The starting design is an 89-residue minibinder set against an adhesin from Vibrio, possibly a single domain of that protein.

Target: MNKVKKIKNKVLLLVATIVSIPCSYANEFLTEDFYLTCTDTTFSKKEMISKVGSKINISGYGKTETNTIKSYMPLGKDGVLFFLEEEDGYNSSQKRLRSVTIEPLSGEIRIGYNIATIFKDSGNLLETYHKDYMDCR

Starting design: MREPGEIFIRQISENEYTAIIKTRKGKEVKFIVKLTDKGIEVEDISVKDEEERKFYENVIKKHLLINLAFPNASKEEIKQFVKLIEELS

The binder's first strand lies alongside a target strand, with the backbones of binder G5, I7, I9 and Q11 hydrogen-bonded to target D132, H130, T128 and L126, respectively. Its first helix crosses the target's sheet, where binder H63 and N67 meet target T128. The following loop and helix reach a hydrophobic patch that includes target M73 and F83.

All structures and binding effects here are computed estimates that only experiments could confirm. Each mutant carries swaps in the binder and is compared with the parent sequence, the best design so far. Its swaps are kept only if it does better.

## Mutant 1

Q: Do R2L, N72S and L84K strengthen predicted binding to the target?

A: No, predicted binding gets weaker. Binder positions 2 and 84 make no lasting contact before or after, and loop residue 72 loses only a faint touch on target G123. The binder repositions, losing its E3 salt bridge to target R110 and its I66 contact with target L81. The swapped residues' own contacts do not explain the decline.

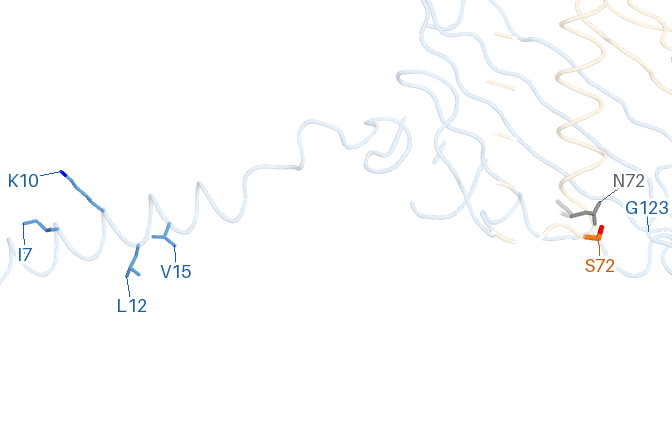
N72S near target G123, L12 and V15, with the old side chain gray, the new one orange and target residues blue. The close-ups each come from a single predicted structure, whose polar contacts are dashed; only those that persist from model to model count as bonds in the text.

## Mutant 2

Q: Compare the I7K, F8Y, K62P mutant with the parent sequence: which is predicted to bind more tightly?

A: The parent, by a wide margin. The mutant cannot be placed reliably on the target. In the parent, binder I7 and F8 rest against target H130 and Y129, while binder K62 forms a salt bridge with target E103. Lysine brings charge into the paired strand, and proline removes the bridging charge and may distort the first helix. Either could be responsible.

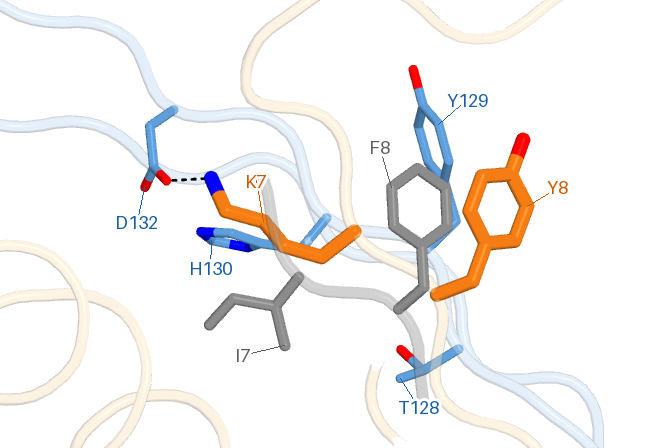
I7K and F8Y beside target T128, Y129, H130 and D132.

## Mutant 3

Q: True or false: the H63S, P71A mutant is predicted to bind less tightly than the parent sequence.

A: False; predicted binding is roughly equal. Binder H63 hydrogen-bonds to target T128 and leans on target H130, whereas the shorter serine only grazes them. Loop residue 71 moves from target L97 to I118. As the binder resettles, its F70 picks up target R98 and S99, which may offset the losses.

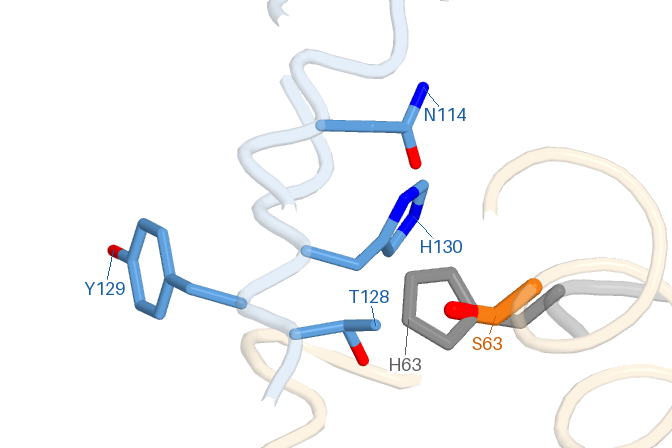
H63S with target N114, T128, Y129 and H130.

## Mutant 4

Q: Are Y17M, I78W and V82I expected to improve or spoil binding?

A: They seem to do neither. In the binder's second strand, methionine lacks the hydroxyl that lets Y17 hydrogen-bond to the backbone of target L125. In the second helix, W78 keeps the contact with target M73, while I82 merely brushes it. The extra hydrophobic bulk brings no evident net gain.

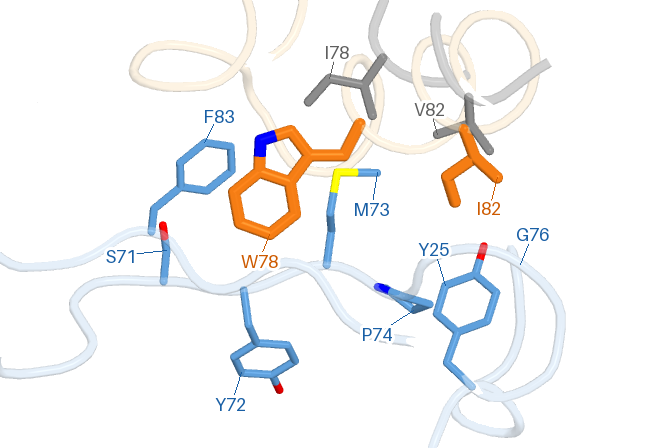
I78W and V82I near target M73, P74 and F83.

## Mutant 5

Q: Do E3D, E6M and R24Q strengthen binding in the model?

A: No, modelled binding gets weaker. The shorter binder D3 trades a salt bridge with target R110 for a hydrogen bond to target T41. Binder M6 still lies against target Y129 but loses glutamate's hydrogen bond to it. Binder residues 24 and 5 both lose their hydrogen bonds to the backbone of target D132. This end of the strand pairing appears to loosen, despite new contacts from binder M1.

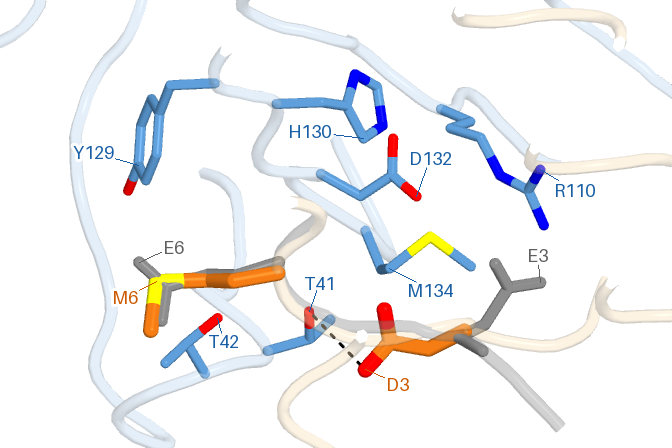
E3D and E6M near target T41, T42, R110, Y129 and D132.

## Mutant 6

Q: Which should bind more tightly, the I7H, R10H, N67L mutant or the parent sequence?

A: The parent is predicted to, by far. No dependable arrangement emerges for the mutant. The swaps replace binder I7 against target H130, remove binder R10's salt bridge to target E127, and put a nonpolar leucine where binder N67 meets target A116 and T128. With both strand and helix altered, no single swap can be blamed.

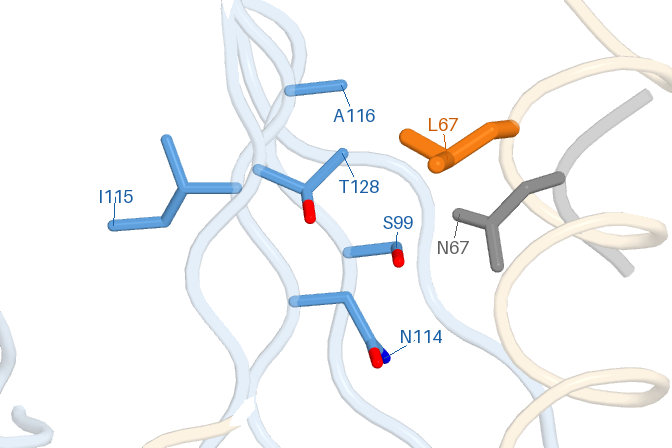
N67L among target S99, N114, I115, A116 and T128.

## Mutant 7

Q: True or false: the P4Y, R10S mutant has weaker predicted binding than the parent sequence.

A: False; it is predicted to bind more tightly. Just ahead of the binder's first strand, P4 only skims target D132, whereas tyrosine lies against both D132 and H130. Binder S10 gives up the salt bridge to target E127, and the one from binder E3 to target R110 also goes. The ring's broad surface plausibly outweighs these losses, though neither swap is tested alone. Both enter the parent sequence.

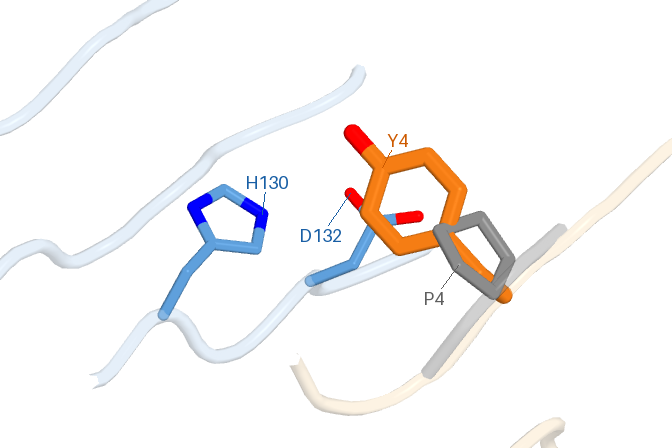
P4Y beside target H130 and D132.

## Mutant 8

Q: Would you expect N67H and E86Q to improve or spoil binding?

A: They spoil predicted binding badly. Binder H67 keeps asparagine's contacts with target A116 and T128 and adds N114 and I115, while binder Q86 loses touch with target G76. The binder also moves. A ring may be too bulky at position 67, so touching more of the target need not mean fitting it better.

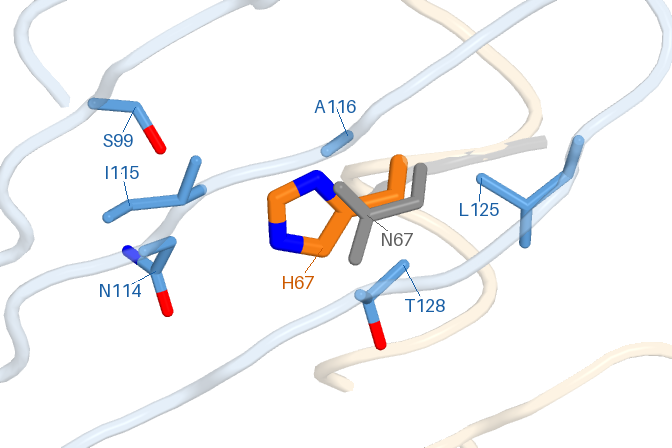
N67H with target N114, I115, A116 and T128.

## Mutant 9

Q: Do E6L and Q11K strengthen predicted binding?

A: No, it gets much weaker. Binder L6 loses the hydrogen bond and contact with target Y129 and lies against target K131 instead. Binder K11 preserves both backbone pairing and contact with target L126. The visible damage is therefore at position 6, although the new charge at 11 and a shift in the binder's placement may contribute.

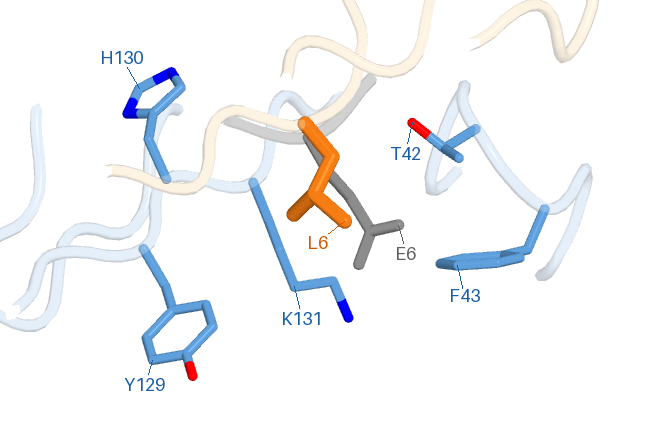
E6L near target Y129, H130 and K131.

## Mutant 10

Q: Compare the R24L, F81Y mutant with the parent sequence: which has the tighter computed binding?

A: The parent does. Binder R24 reaches from a loop to target T41 and M134, but leucine retains only T41. Binder residue 81 has no persistent target contact in either form. Arginine's reach and its charge near target D132 may be missed, though an indirect effect of F81Y remains possible.

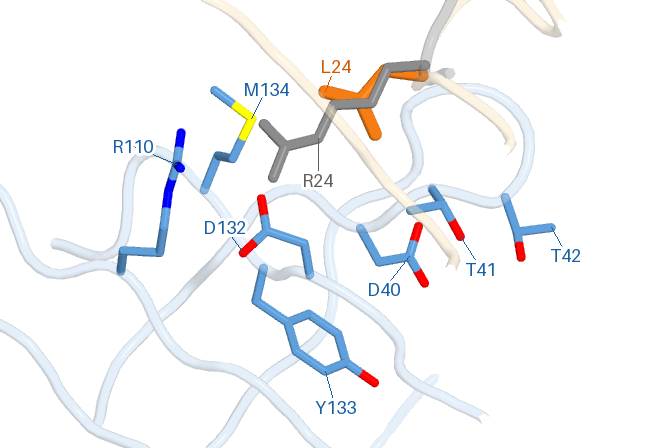
R24L near target T41, D132 and M134.

## Mutant 11

Q: True or false: the Y17Q, R24V, N67Q mutant is predicted to bind less tightly than the parent sequence.

A: True, far less tightly, and its position on the target is uncertain. The swaps remove the binder's ring against target L125, shorten its reach toward target M134 and lengthen its side chain at target A116 and T128. Leucine, histidine and glutamine at binder position 67 all accompany large setbacks, suggesting a close fit for asparagine, although other swaps are always present.

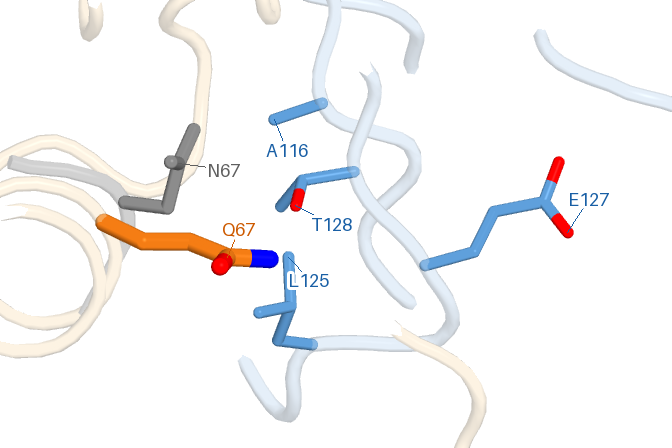
N67Q, laid onto the earlier design's pose, with target A116, L125, E127 and T128.

## Mutant 12

Q: Do E6Q and E14N tend to improve or spoil predicted binding?

A: They spoil it severely, leaving no trustworthy model of the complex. In the parent, binder E6 hydrogen-bonds to target Y129, while loop residue E14 just grazes target N124. Each swap removes a negative charge. Glutamine is about glutamate's size, so the charged carboxylate may matter at position 6, but these contacts do not account for so large a drop.

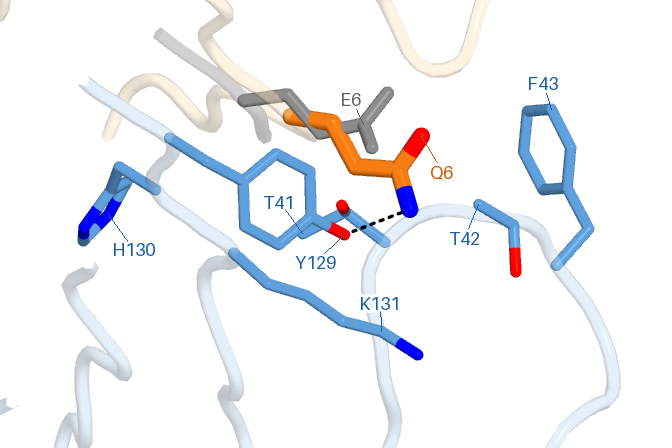
E6Q near target T42, Y129 and K131.

## Mutant 13

Q: Do A69I, F70P and V82S strengthen binding in the model?

A: Yes, modelled binding strengthens. In the loop after the binder's first helix, A69 has no regular partner, but isoleucine reaches target M73 and F83. Binder P70 largely gives up phenylalanine's contact with F83, and binder S82 stays only lightly engaged. The binder shifts, bringing its I66 against target T101. Isoleucine probably covers the hydrophobic patch while proline shapes the loop, though their shares cannot be separated. All three swaps join the parent sequence.

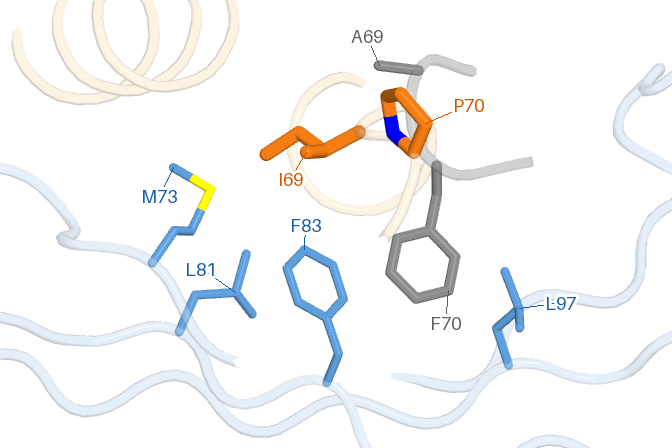
F70P and A69I with target M73, L81, F83 and L97.

## Mutant 14

Q: Which is predicted to bind more tightly, the Q11L, P71A mutant or the parent sequence?

A: The parent. Binder L11 keeps glutamine's backbone bond and contact with target L126. Binder P71 now rests on target F83, and alanine loses that contact, while binder I66 leaves target T101. P71A is tolerated in mutant 3, so the reworked loop may depend more on this proline.

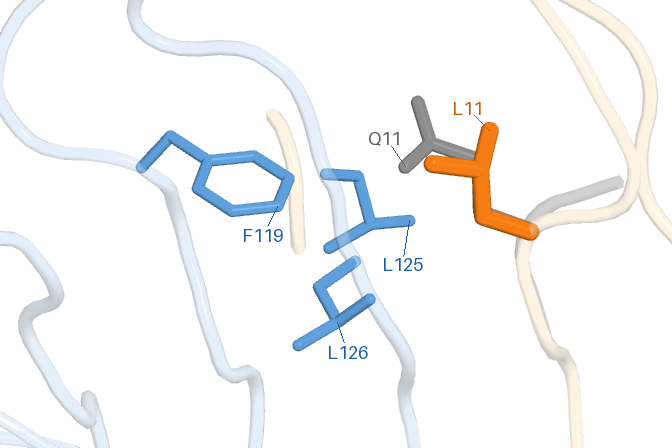
Q11L, with the old binder laid onto the new pose, near target F119, L125 and L126.

## Mutant 15

Q: True or false: the E6V, P71A mutant has weaker computed binding than the parent sequence.

A: True, it is predicted to bind less tightly. Binder V6 touches target T42 and Y129, but its side chain cannot hydrogen-bond. Binder A71 again leaves target F83, and binder R24 loses its bond to the backbone of target D132. Losses at both the strand and the hydrophobic patch may contribute.

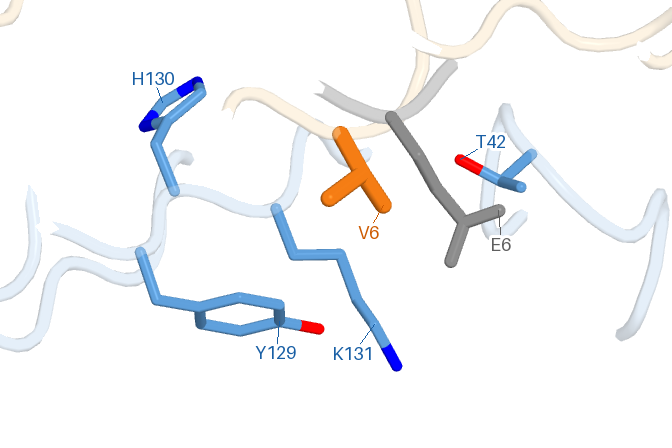
E6V with target T42, Y129, H130 and K131.

## Mutant 16

Q: Are I9Q, Q11Y and S82E expected to improve or spoil binding?

A: They tend to spoil predicted binding. Binder residues 9 and 11 keep their backbone bonds to target T128 and L126, and binder E82 makes firmer contact with target P74 than serine does. A charge beside the hydrophobic patch could be costly, but the contacts offer no clear explanation.

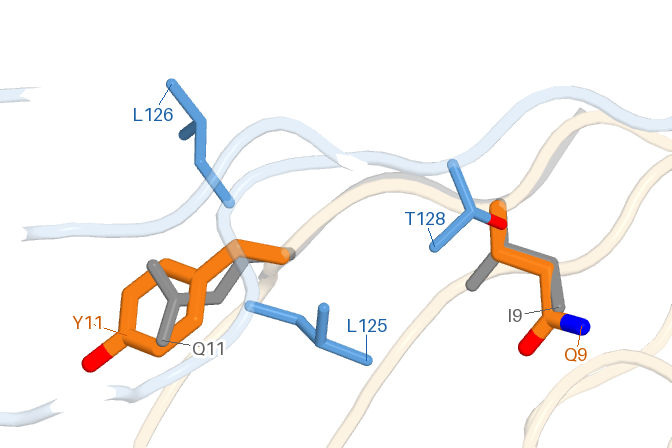
Q11Y and I9Q, with the old binder laid onto the new pose, beside target L125, L126 and T128.

## Mutant 17

Q: Do I9S and E86A strengthen predicted binding?

A: No, it stays about the same. Binder S9 keeps the backbone pairing and adds a hydrogen bond to target T128, while binder residue 86 remains barely in reach of target G76. The binder moves, however, separating its I66 and P71 from target T101 and F83. Gains and losses seem to cancel.

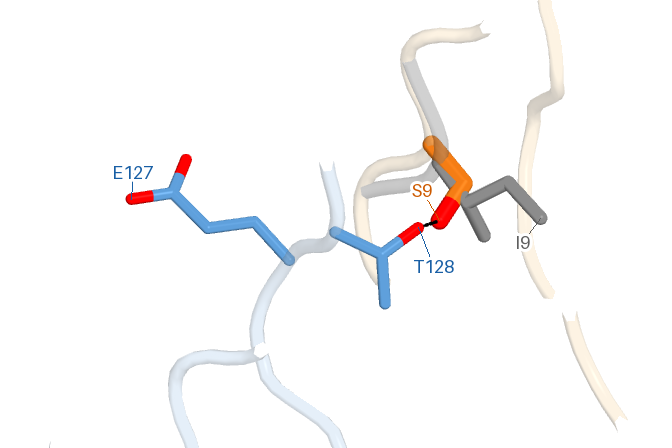
I9S beside target E127 and T128.

## Mutant 18

Q: Compare the E6L, F8L mutant with the parent sequence: which is expected to bind more tightly?

A: The parent is. Both binder leucines touch target Y129, but the hydrogen bond from E6 is gone, as is the aromatic ring of F8. Binder R24 also loses its hydrogen bond and salt bridge with target D132. Hydrophobic contact alone appears a poor substitute for these polar links.

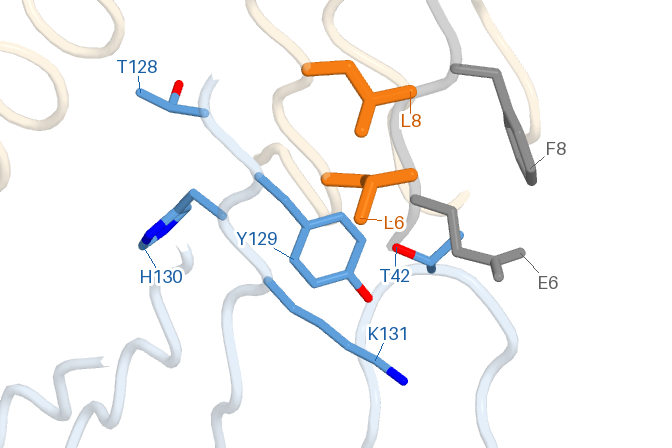
E6L and F8L near target T128, Y129, H130 and K131.

## What this target wants

The best design is mutant 13, which carries P4Y, R10S, A69I, F70P and V82S. Its predicted binding is far better than the starting design's, and its interface is modelled with confidence.

Final design: MREYGEIFISQISENEYTAIIKTRKGKEVKFIVKLTDKGIEVEDISVKDEEERKFYENVIKKHLLINLIPPNASKEEIKQFSKLIEELS

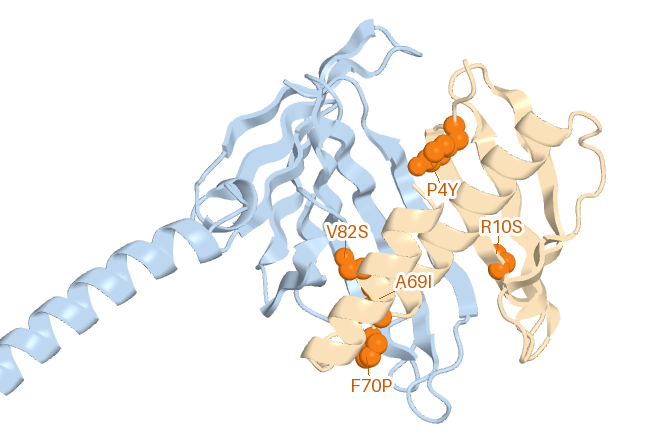
The whole final complex, with the target pale blue, the binder pale orange and side chains that differ from the start shown as orange spheres.

Because the swaps come in groups, preferences at single positions are inferences. The predictions favor a binder strand paired through positions 5, 7, 9 and 11 with the target strand from L126 to D132. Around it they favor an aromatic ring at binder position 4 against target H130, glutamate at 6 bonded to target Y129, hydrophobic I7 and F8, glutamine at 11, and arginine at 24 reaching target D132 and M134.

On the binder's first helix, they favor compact, polar N67 against target A116 and T128, with hydrophobic I66 on target L81 and T101. The target's M73 and F83 patch appears to suit nonpolar side chains, supplied by binder I69 and P71 on either side of P70, and by I78.

The predictions argue against replacing binder E6, N67 or R24, putting lysine or histidine at 7, or removing P71 from the reworked loop. By contrast, the starting salt bridges from binder E3 and R10 appear dispensable.